How do you grip a small, acidic protein whose surface mixes carboxylates and oily side chains with stretches of exposed backbone? Each asks for a different chemical partner, and a binder has to supply them all within a small area. That is the problem posed by the D-alanyl carrier protein of Clostridium beijerinckii, and our binder is a nanobody of 120 residues.

Here is the target: MESKIINILENICKTDEISADLDMELFDYGYLDSLDVVELLTRVEEELKVKINISEIIREEISTPNKIIEFVKTHI

And here is the starting nanobody: EVQLVESGGGLVQPGGSLRLSCAASGFTIRGKIMAWFRQAPGKEREFVAESPNIGFVLYGASVVGRFTMSRDDSKNTVYLQMNSLRAEDTAVYYCAAIAGRVKGQILYYWGQGTLVTVSS

The two are predicted to dock like this:
């Protein structure tokens, strides 16, 4: 669910601006770091009741809210 | 005093391998986000890899599958194993640690860098 992912991101990034710009560059803007990515994936698995299949994570594939949504959809 | 000292750079042929090390002093890397960046002449500094702990690494698209970042928290050292090197990997490689965040920017402590030259 896209809205759940957006809510998780707003919580982790400590901002309510995610829904206003789903193409925001989260790493470049300082909202997200690699520890936040670990938390993001954990929260998504728990709240969506899914298992995310990960071999290696490419920063460019998860750099915006839209990309994170697509990443989750294609790795469950 | 926070210091990051890279080593292991050098000249290597395409397809070759190198292992970089970064010794940290003045702080303990356990619990810290550590990273590798690189900068080729005339280009912007490029993200290579970042690790918040021993169990997870986030990679740049240009290096994924070829480079492996690791850390040994007991030795206060991070590593970058670089395999299948290409000419475009030629750069000064920097070790970094996150110092904090301010609006619109992540702040880093930077090492002095180590030069890697990949030449046929």
């Amino acid at each position: 669910m896209e809205s759940k992912i957006i809510n998780i991101l707003e919580n982790i990034c400590k901002t309510d601006e995610i829904s206003a710009d789903l193409d925001m560059e989260l790493f470049d803007y300082g909202y997200l770091d690699s520890l936040d990515v670990v938390e993001l994936l954990t929260r998504v698995e728990e709240e969506l009741k899914v298992k995310i299949n990960i071999s290696e994570i490419i920063r460019e594939e998860i750099s915006t809210p839209n990309k994170i949504i697509e990443f989750v959809k294609t790795h469950i | 005093e926070v210091q990051l000292v890279e080593s292991g750079g050098g000249l290597v042929q395409p397809g070759g391998s190198l292992r970089l090390s970064c010794a940290a002093s003045g702080f303990t890397i356990r619990g810290k986000i550590m990273a590798w960046f690189r900068q080729a002449p005339g280009k912007e500094r490029e993200f290579v890899a970042e690790s918040p702990n021993i169990g997870f690494v986030l990679y740049g698209a240009s290096v994924v599958g070829r480079f492996t970042m690791s850390r040994d928290d007991s030795k206060n050292t991070v590593y970058l194993q670089m395999n299948s090197l290409r000419a475009e990997d030629t750069a000064v490689y920097y070790c970094a640690a996150i110092a904090g965040r301010v609006k619109g920017q992540i702040l880093y402590y930077w090492g002095q860098g180590t030069l890697v030259t990949v030449s046929s």

Every structure and outcome I describe is a computer prediction, untested at the bench. Residues are numbered sequentially along each chain, without any antibody scheme. We compare each variant with the reference, the best design so far, which to begin with is the starting nanobody.

We begin with E50Q and I106K. The binder's E50, in CDR2, hydrogen-bonds to target S34, backbone included, while its I106, in CDR3, rests against target G30. Introducing the pair sharply decreases predicted affinity. Yet Q50 keeps the hydrogen bonds, and K106 gains salt bridges to target D33 and D36. The cost may lie elsewhere: binder F56 slips off target V37 and I57, and binder Y59 loses a backbone bond.

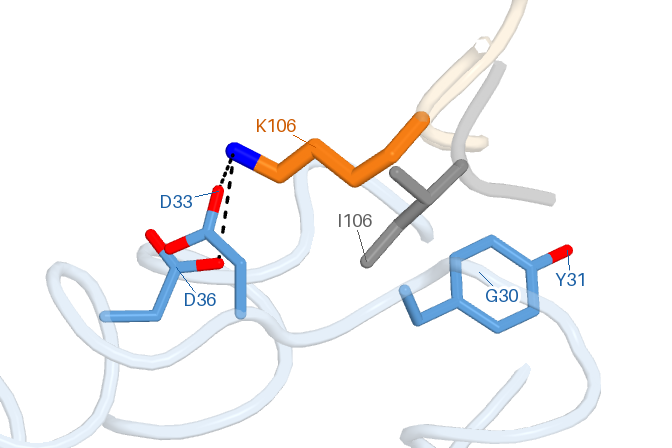
I106K near target G30, D33 and D36, with the old binder laid onto the new pose; in these close-ups the old side chain is gray, the new one orange and the target's residues blue. The close-ups each come from a single predicted structure, whose polar contacts are dashed; the text follows the consensus of the predictions, so the two can differ.

Now take E50N with S51P, changing that same glutamate and a neighbour that only grazes target S34. This variant's predicted affinity is far lower, and no reliable pose emerges. Asparagine may be too short to reach the serine, and proline may distort the strand.

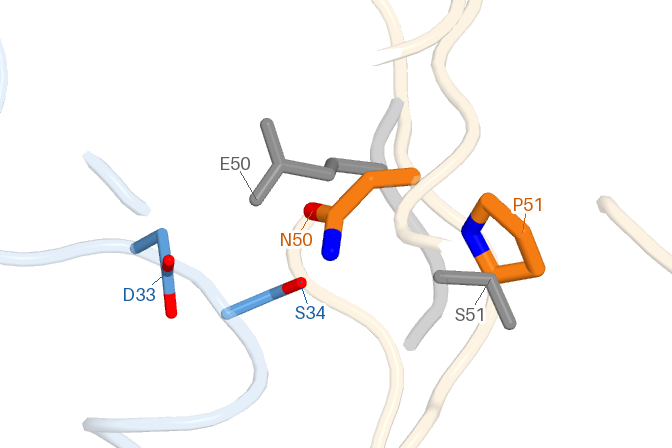
E50N and S51P near target D33 and S34, laid onto the earlier design's pose.

Next, E50H comes with R101V. The binder's R101 forms salt bridges with target D33 and D36 and a hydrogen bond to the G30 backbone. The replacements leave the modelled hold much looser, with no trustworthy pose. Two polar anchors change together, and valine can replace none of arginine's bonds.

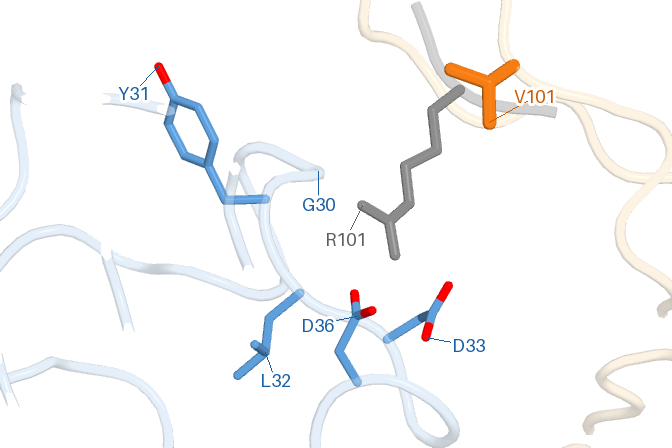
R101V near target G30, D33 and D36, laid onto the earlier design's pose.

What about R101K, which keeps the charge, alongside I33Y? The binder's I33, in CDR1, lies against target D33 and L35. The result is a far weaker binder by prediction, without a dependable pose. Lysine may lack arginine's reach and multiple hydrogen-bond donors, or tyrosine may be too bulky.

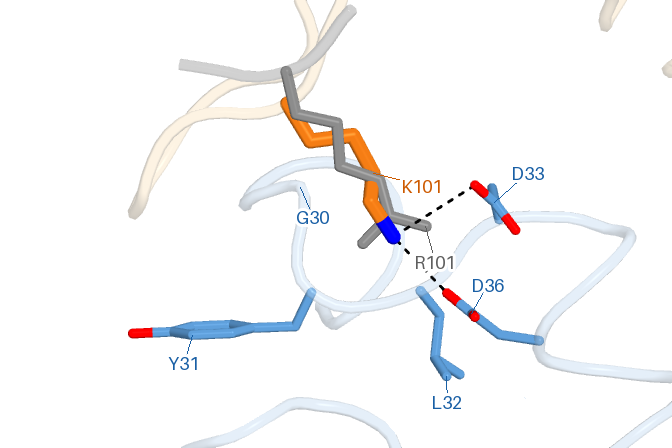
R101K near target G30, D33 and D36.

I33Y appears again, now with S51K at the edge of target S34. Introducing these greatly decreases computed affinity, and the pose is again uncertain. The tyrosine is common to both losses, which suggests crowding near target L35, though it is never tested alone.

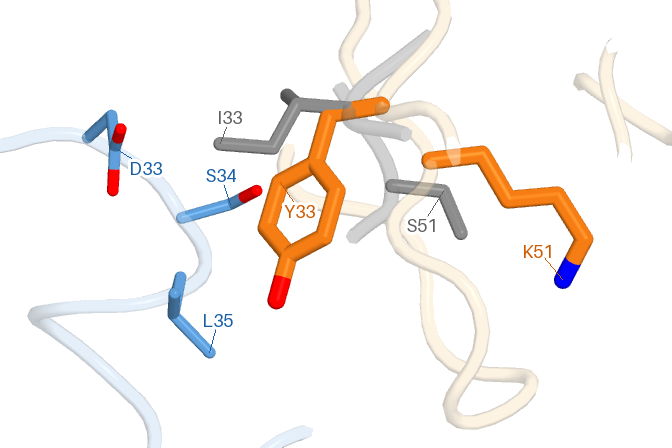
I33Y and S51K near target D33, S34 and L35.

Consider Y59I and I106R. The binder's Y59 makes backbone hydrogen bonds with target I57 and R59, and its I106 touches target G30. Seemingly, this variant's predicted affinity is higher, so it becomes the reference. I59 keeps those bonds and adds packing on target E56 and I58, while binder V57 gains backbone bonds to target S55 and I57. Isoleucine favors strands, so better strand pairing is a plausible explanation. R106 sits near the like-charged target R59, hardly an obvious help.

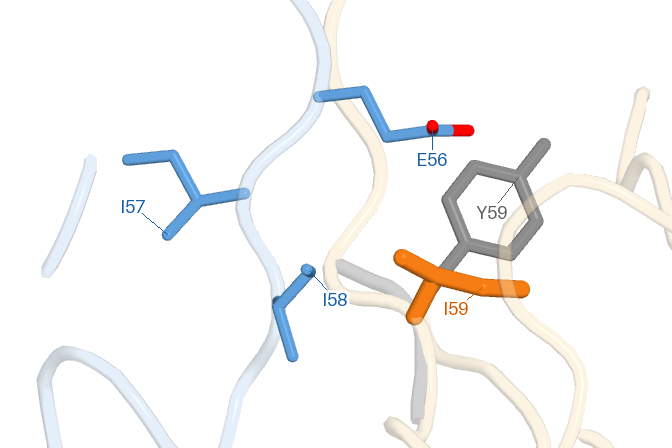
Y59I beside target E56, I57 and I58.

On that background come G55F and G104R. The first glycine barely meets target S55, and the second brushes target Y29 and G30. The replacements leave the modelled hold tighter, and we carry both forward. R104 hydrogen-bonds to the target C13 backbone and lies against G30 and Y31, whereas F55 makes little contact. The arginine is the visible change, but that does not establish it as the cause.

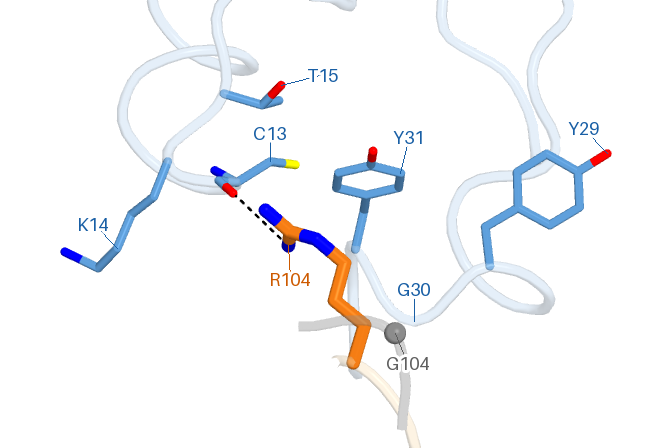
G104R near target C13, Y29, G30 and Y31.

Now R104M replaces that arginine, and E50H again replaces the partner of target S34. This leaves a much weaker binder in the calculation. H50 loses the hydrogen bonds to the serine, and M104 only skims the target. Every variant without E50 has fared badly, so I suspect that replacement more.

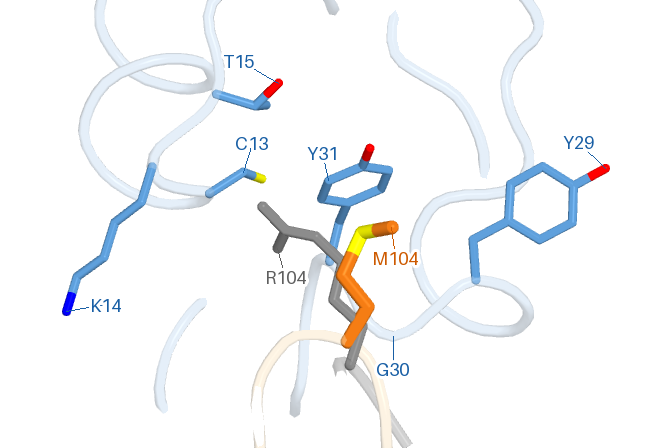
R104M near target C13, Y29, G30 and Y31.

Suppose we restore two original residues with R104G and R106I. In the reference, R104 reaches target C13, G30 and Y31, and R106 leans on target D33. Introducing both leaves predicted affinity essentially unchanged, and the reference stays. G104 makes almost no contact, while I106 packs on target G30 and D33. The arginines look dispensable here, which points toward Y59I and G55F for the earlier gains, although the contacts do not explain a benefit from F55.

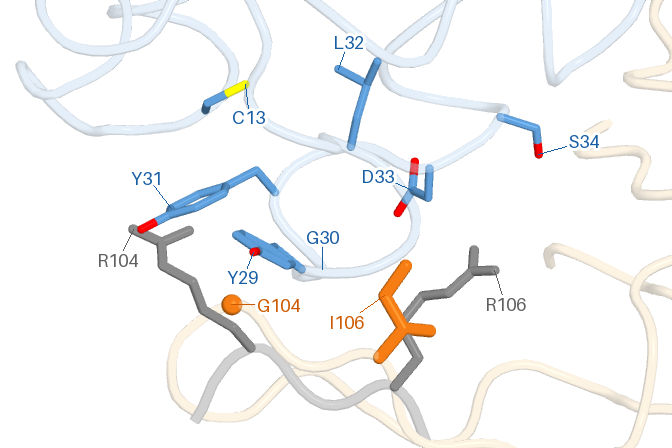
R104G and R106I near target C13, G30, Y31 and D33.

Then we have V57F with R104F. The binder's V57 pairs through its backbone with target S55 and I57, and R104 lies on the target loop around Y31. Computed affinity comes out about the same. F57 preserves the pairing, as a backbone interaction allows, and F104 settles against target Y29.

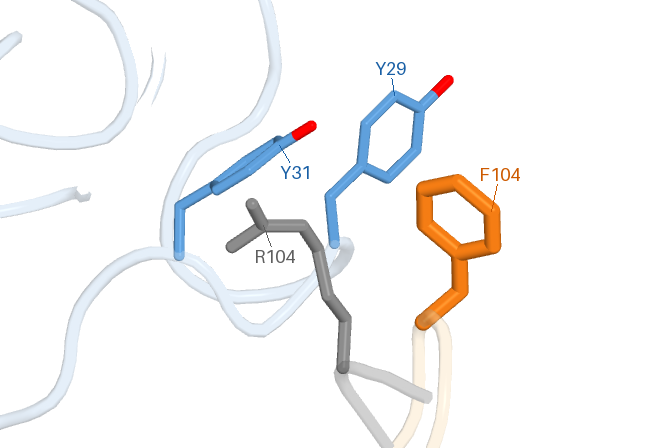
R104F near target Y29 and Y31, with the old binder laid onto the new pose.

V57H and R104N put polar residues at those same two positions. They leave the modelled hold about as it was. H57 keeps the pairing and adds a hydrogen bond to target E56, while N104 hardly touches anything. Both positions seem tolerant.

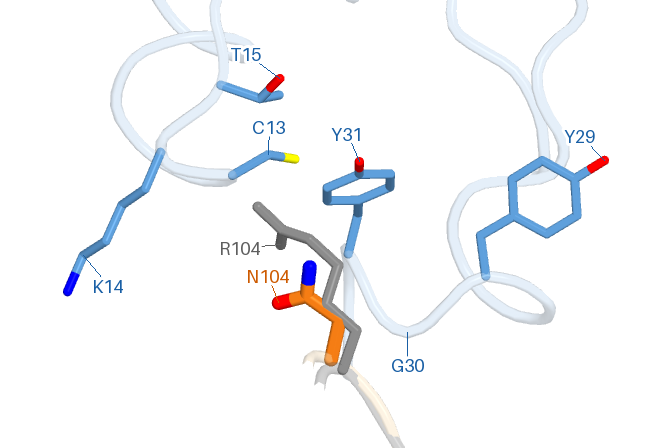
R104N near target C13, Y29, G30 and Y31.

Next are F56I and V57M. The binder's F56 spreads across target V37, V38, S55, E56 and I57, beside the backbone-paired V57. The pair makes for a weaker predicted binder. M57 maintains the pairing, but the new I56 reaches only target S55. Given the tolerance at binder position 57, the likely cost is losing the ring over that hydrophobic patch.

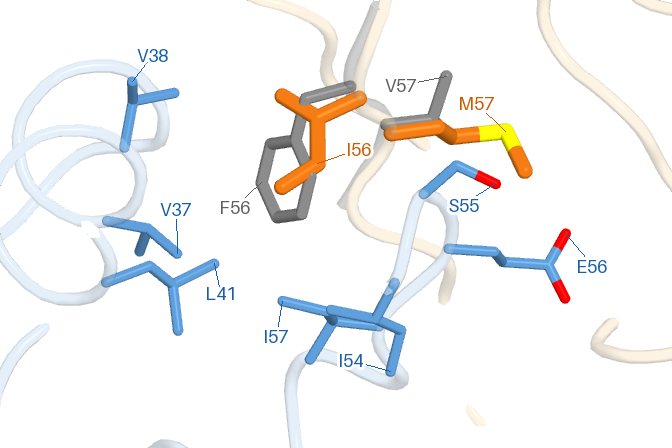
F56I and V57M near target V37, V38, S55, E56 and I57.

Now L58W joins R101K. The binder's L58 nestles among target F27, S34, I57, R59 and I62, and its R101 bridges target D33 and D36. Introducing these decreases predicted affinity steeply, leaving no credible pose. Tryptophan may overfill the leucine's pocket, but lysine at 101 also featured in an earlier large loss.

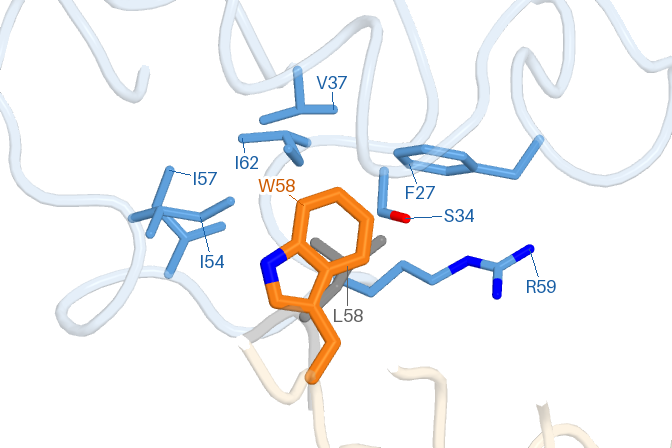
L58W among target F27, S34, I57, R59 and I62.

E50Q returns with P52T. Both original residues contact target S34, and the proline also touches target L35. This variant's computed affinity is far lower. T52 gains a hydrogen bond to the serine, but this time Q50 makes none. An amide appears to be a poor substitute for the carboxylate, and losing proline's rigidity may add to the cost.

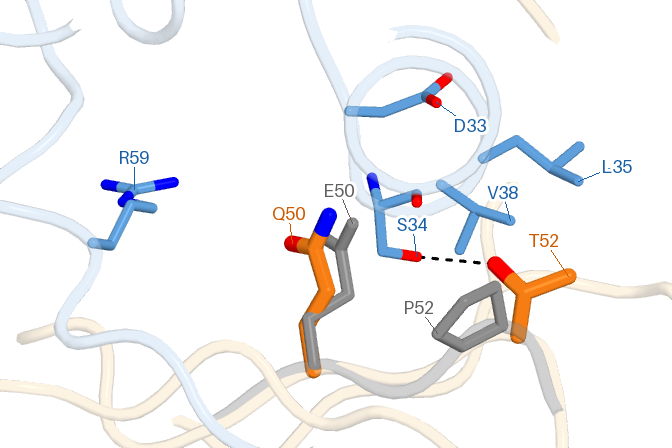
P52T and E50Q near target D33, S34 and L35.

Take S51D and F55H, whose original residues only graze target S34 and S55, respectively. They leave the modelled hold much looser. The new side chains remain just as peripheral, and although binder I33 loses touch with target L35, the contacts do little to explain so large a drop. Perhaps the shape of CDR2 suffers.

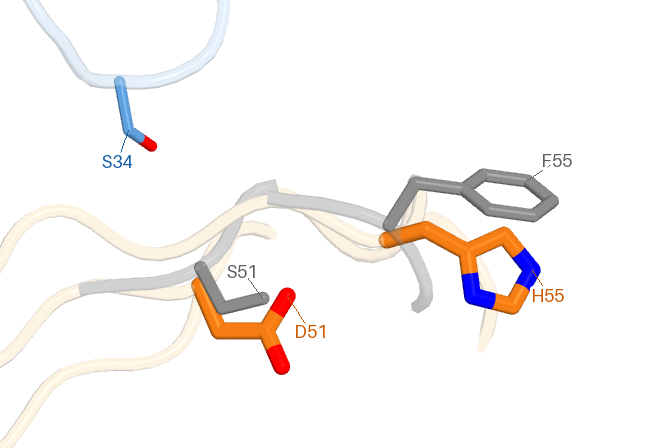
S51D and F55H, shown with target S34.

Now V57F is paired with G100D. The binder's V57 bonds to the backbone of target S55 and I57, and its G100 has no lasting target contact. This gives a stronger predicted binder, and both replacements are kept. F57 retains the pairing, and D100 still has no steady contact, but binder F56 gains target L41, R101 gains target L35, and K103 gains target C13. Since V57F appeared in a neutral variant earlier, D100 may help by organizing the positively charged CDR3, though nothing isolates it.

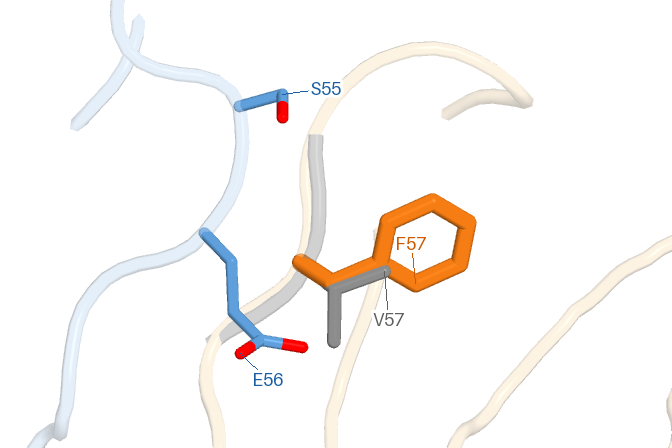
V57F beside target S55 and E56.

That variant is the best overall, carrying G55F, V57F, Y59I, G100D, G104R and I106R. It is predicted to bind far better than the start, with a confidently modelled interface.

Its sequence is: EVQLVESGGGLVQPGGSLRLSCAASGFTIRGKIMAWFRQAPGKEREFVAESPNIFFFLIGASVVGRFTMSRDDSKNTVYLQMNSLRAEDTAVYYCAAIADRVKRQRLYYWGQGTLVTVSS

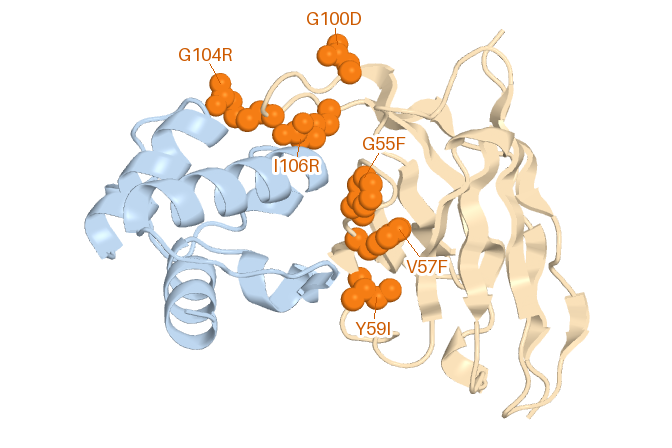
The final complex, with the target pale blue, the binder pale orange and side chains that differ from the start as orange spheres.

So what does this target want? Remembering that replacements always come in pairs here, the predictions favor glutamate at binder position 50 to hydrogen-bond with target S34, flanked by compact I33 and P52 against target L35. They favor an aromatic ring at binder 56 over target V37, V38 and L41, and leucine at 58 beside target F27. Binder positions 57 and 59 pair with the target's backbone from S55 to R59, with varied side chains accepted at 57 and isoleucine apparently preferred at 59. Arginine at binder 101 meets target D33 and D36, joined in the final model by K103 and R106.

The predictions also support keeping the binder's S51, F55 and D100 despite their scant contact, while position 104 is forgiving. They argue against replacing E50 or R101, even conservatively, against bulky rings at binder 33 or 58, and against shrinking F56.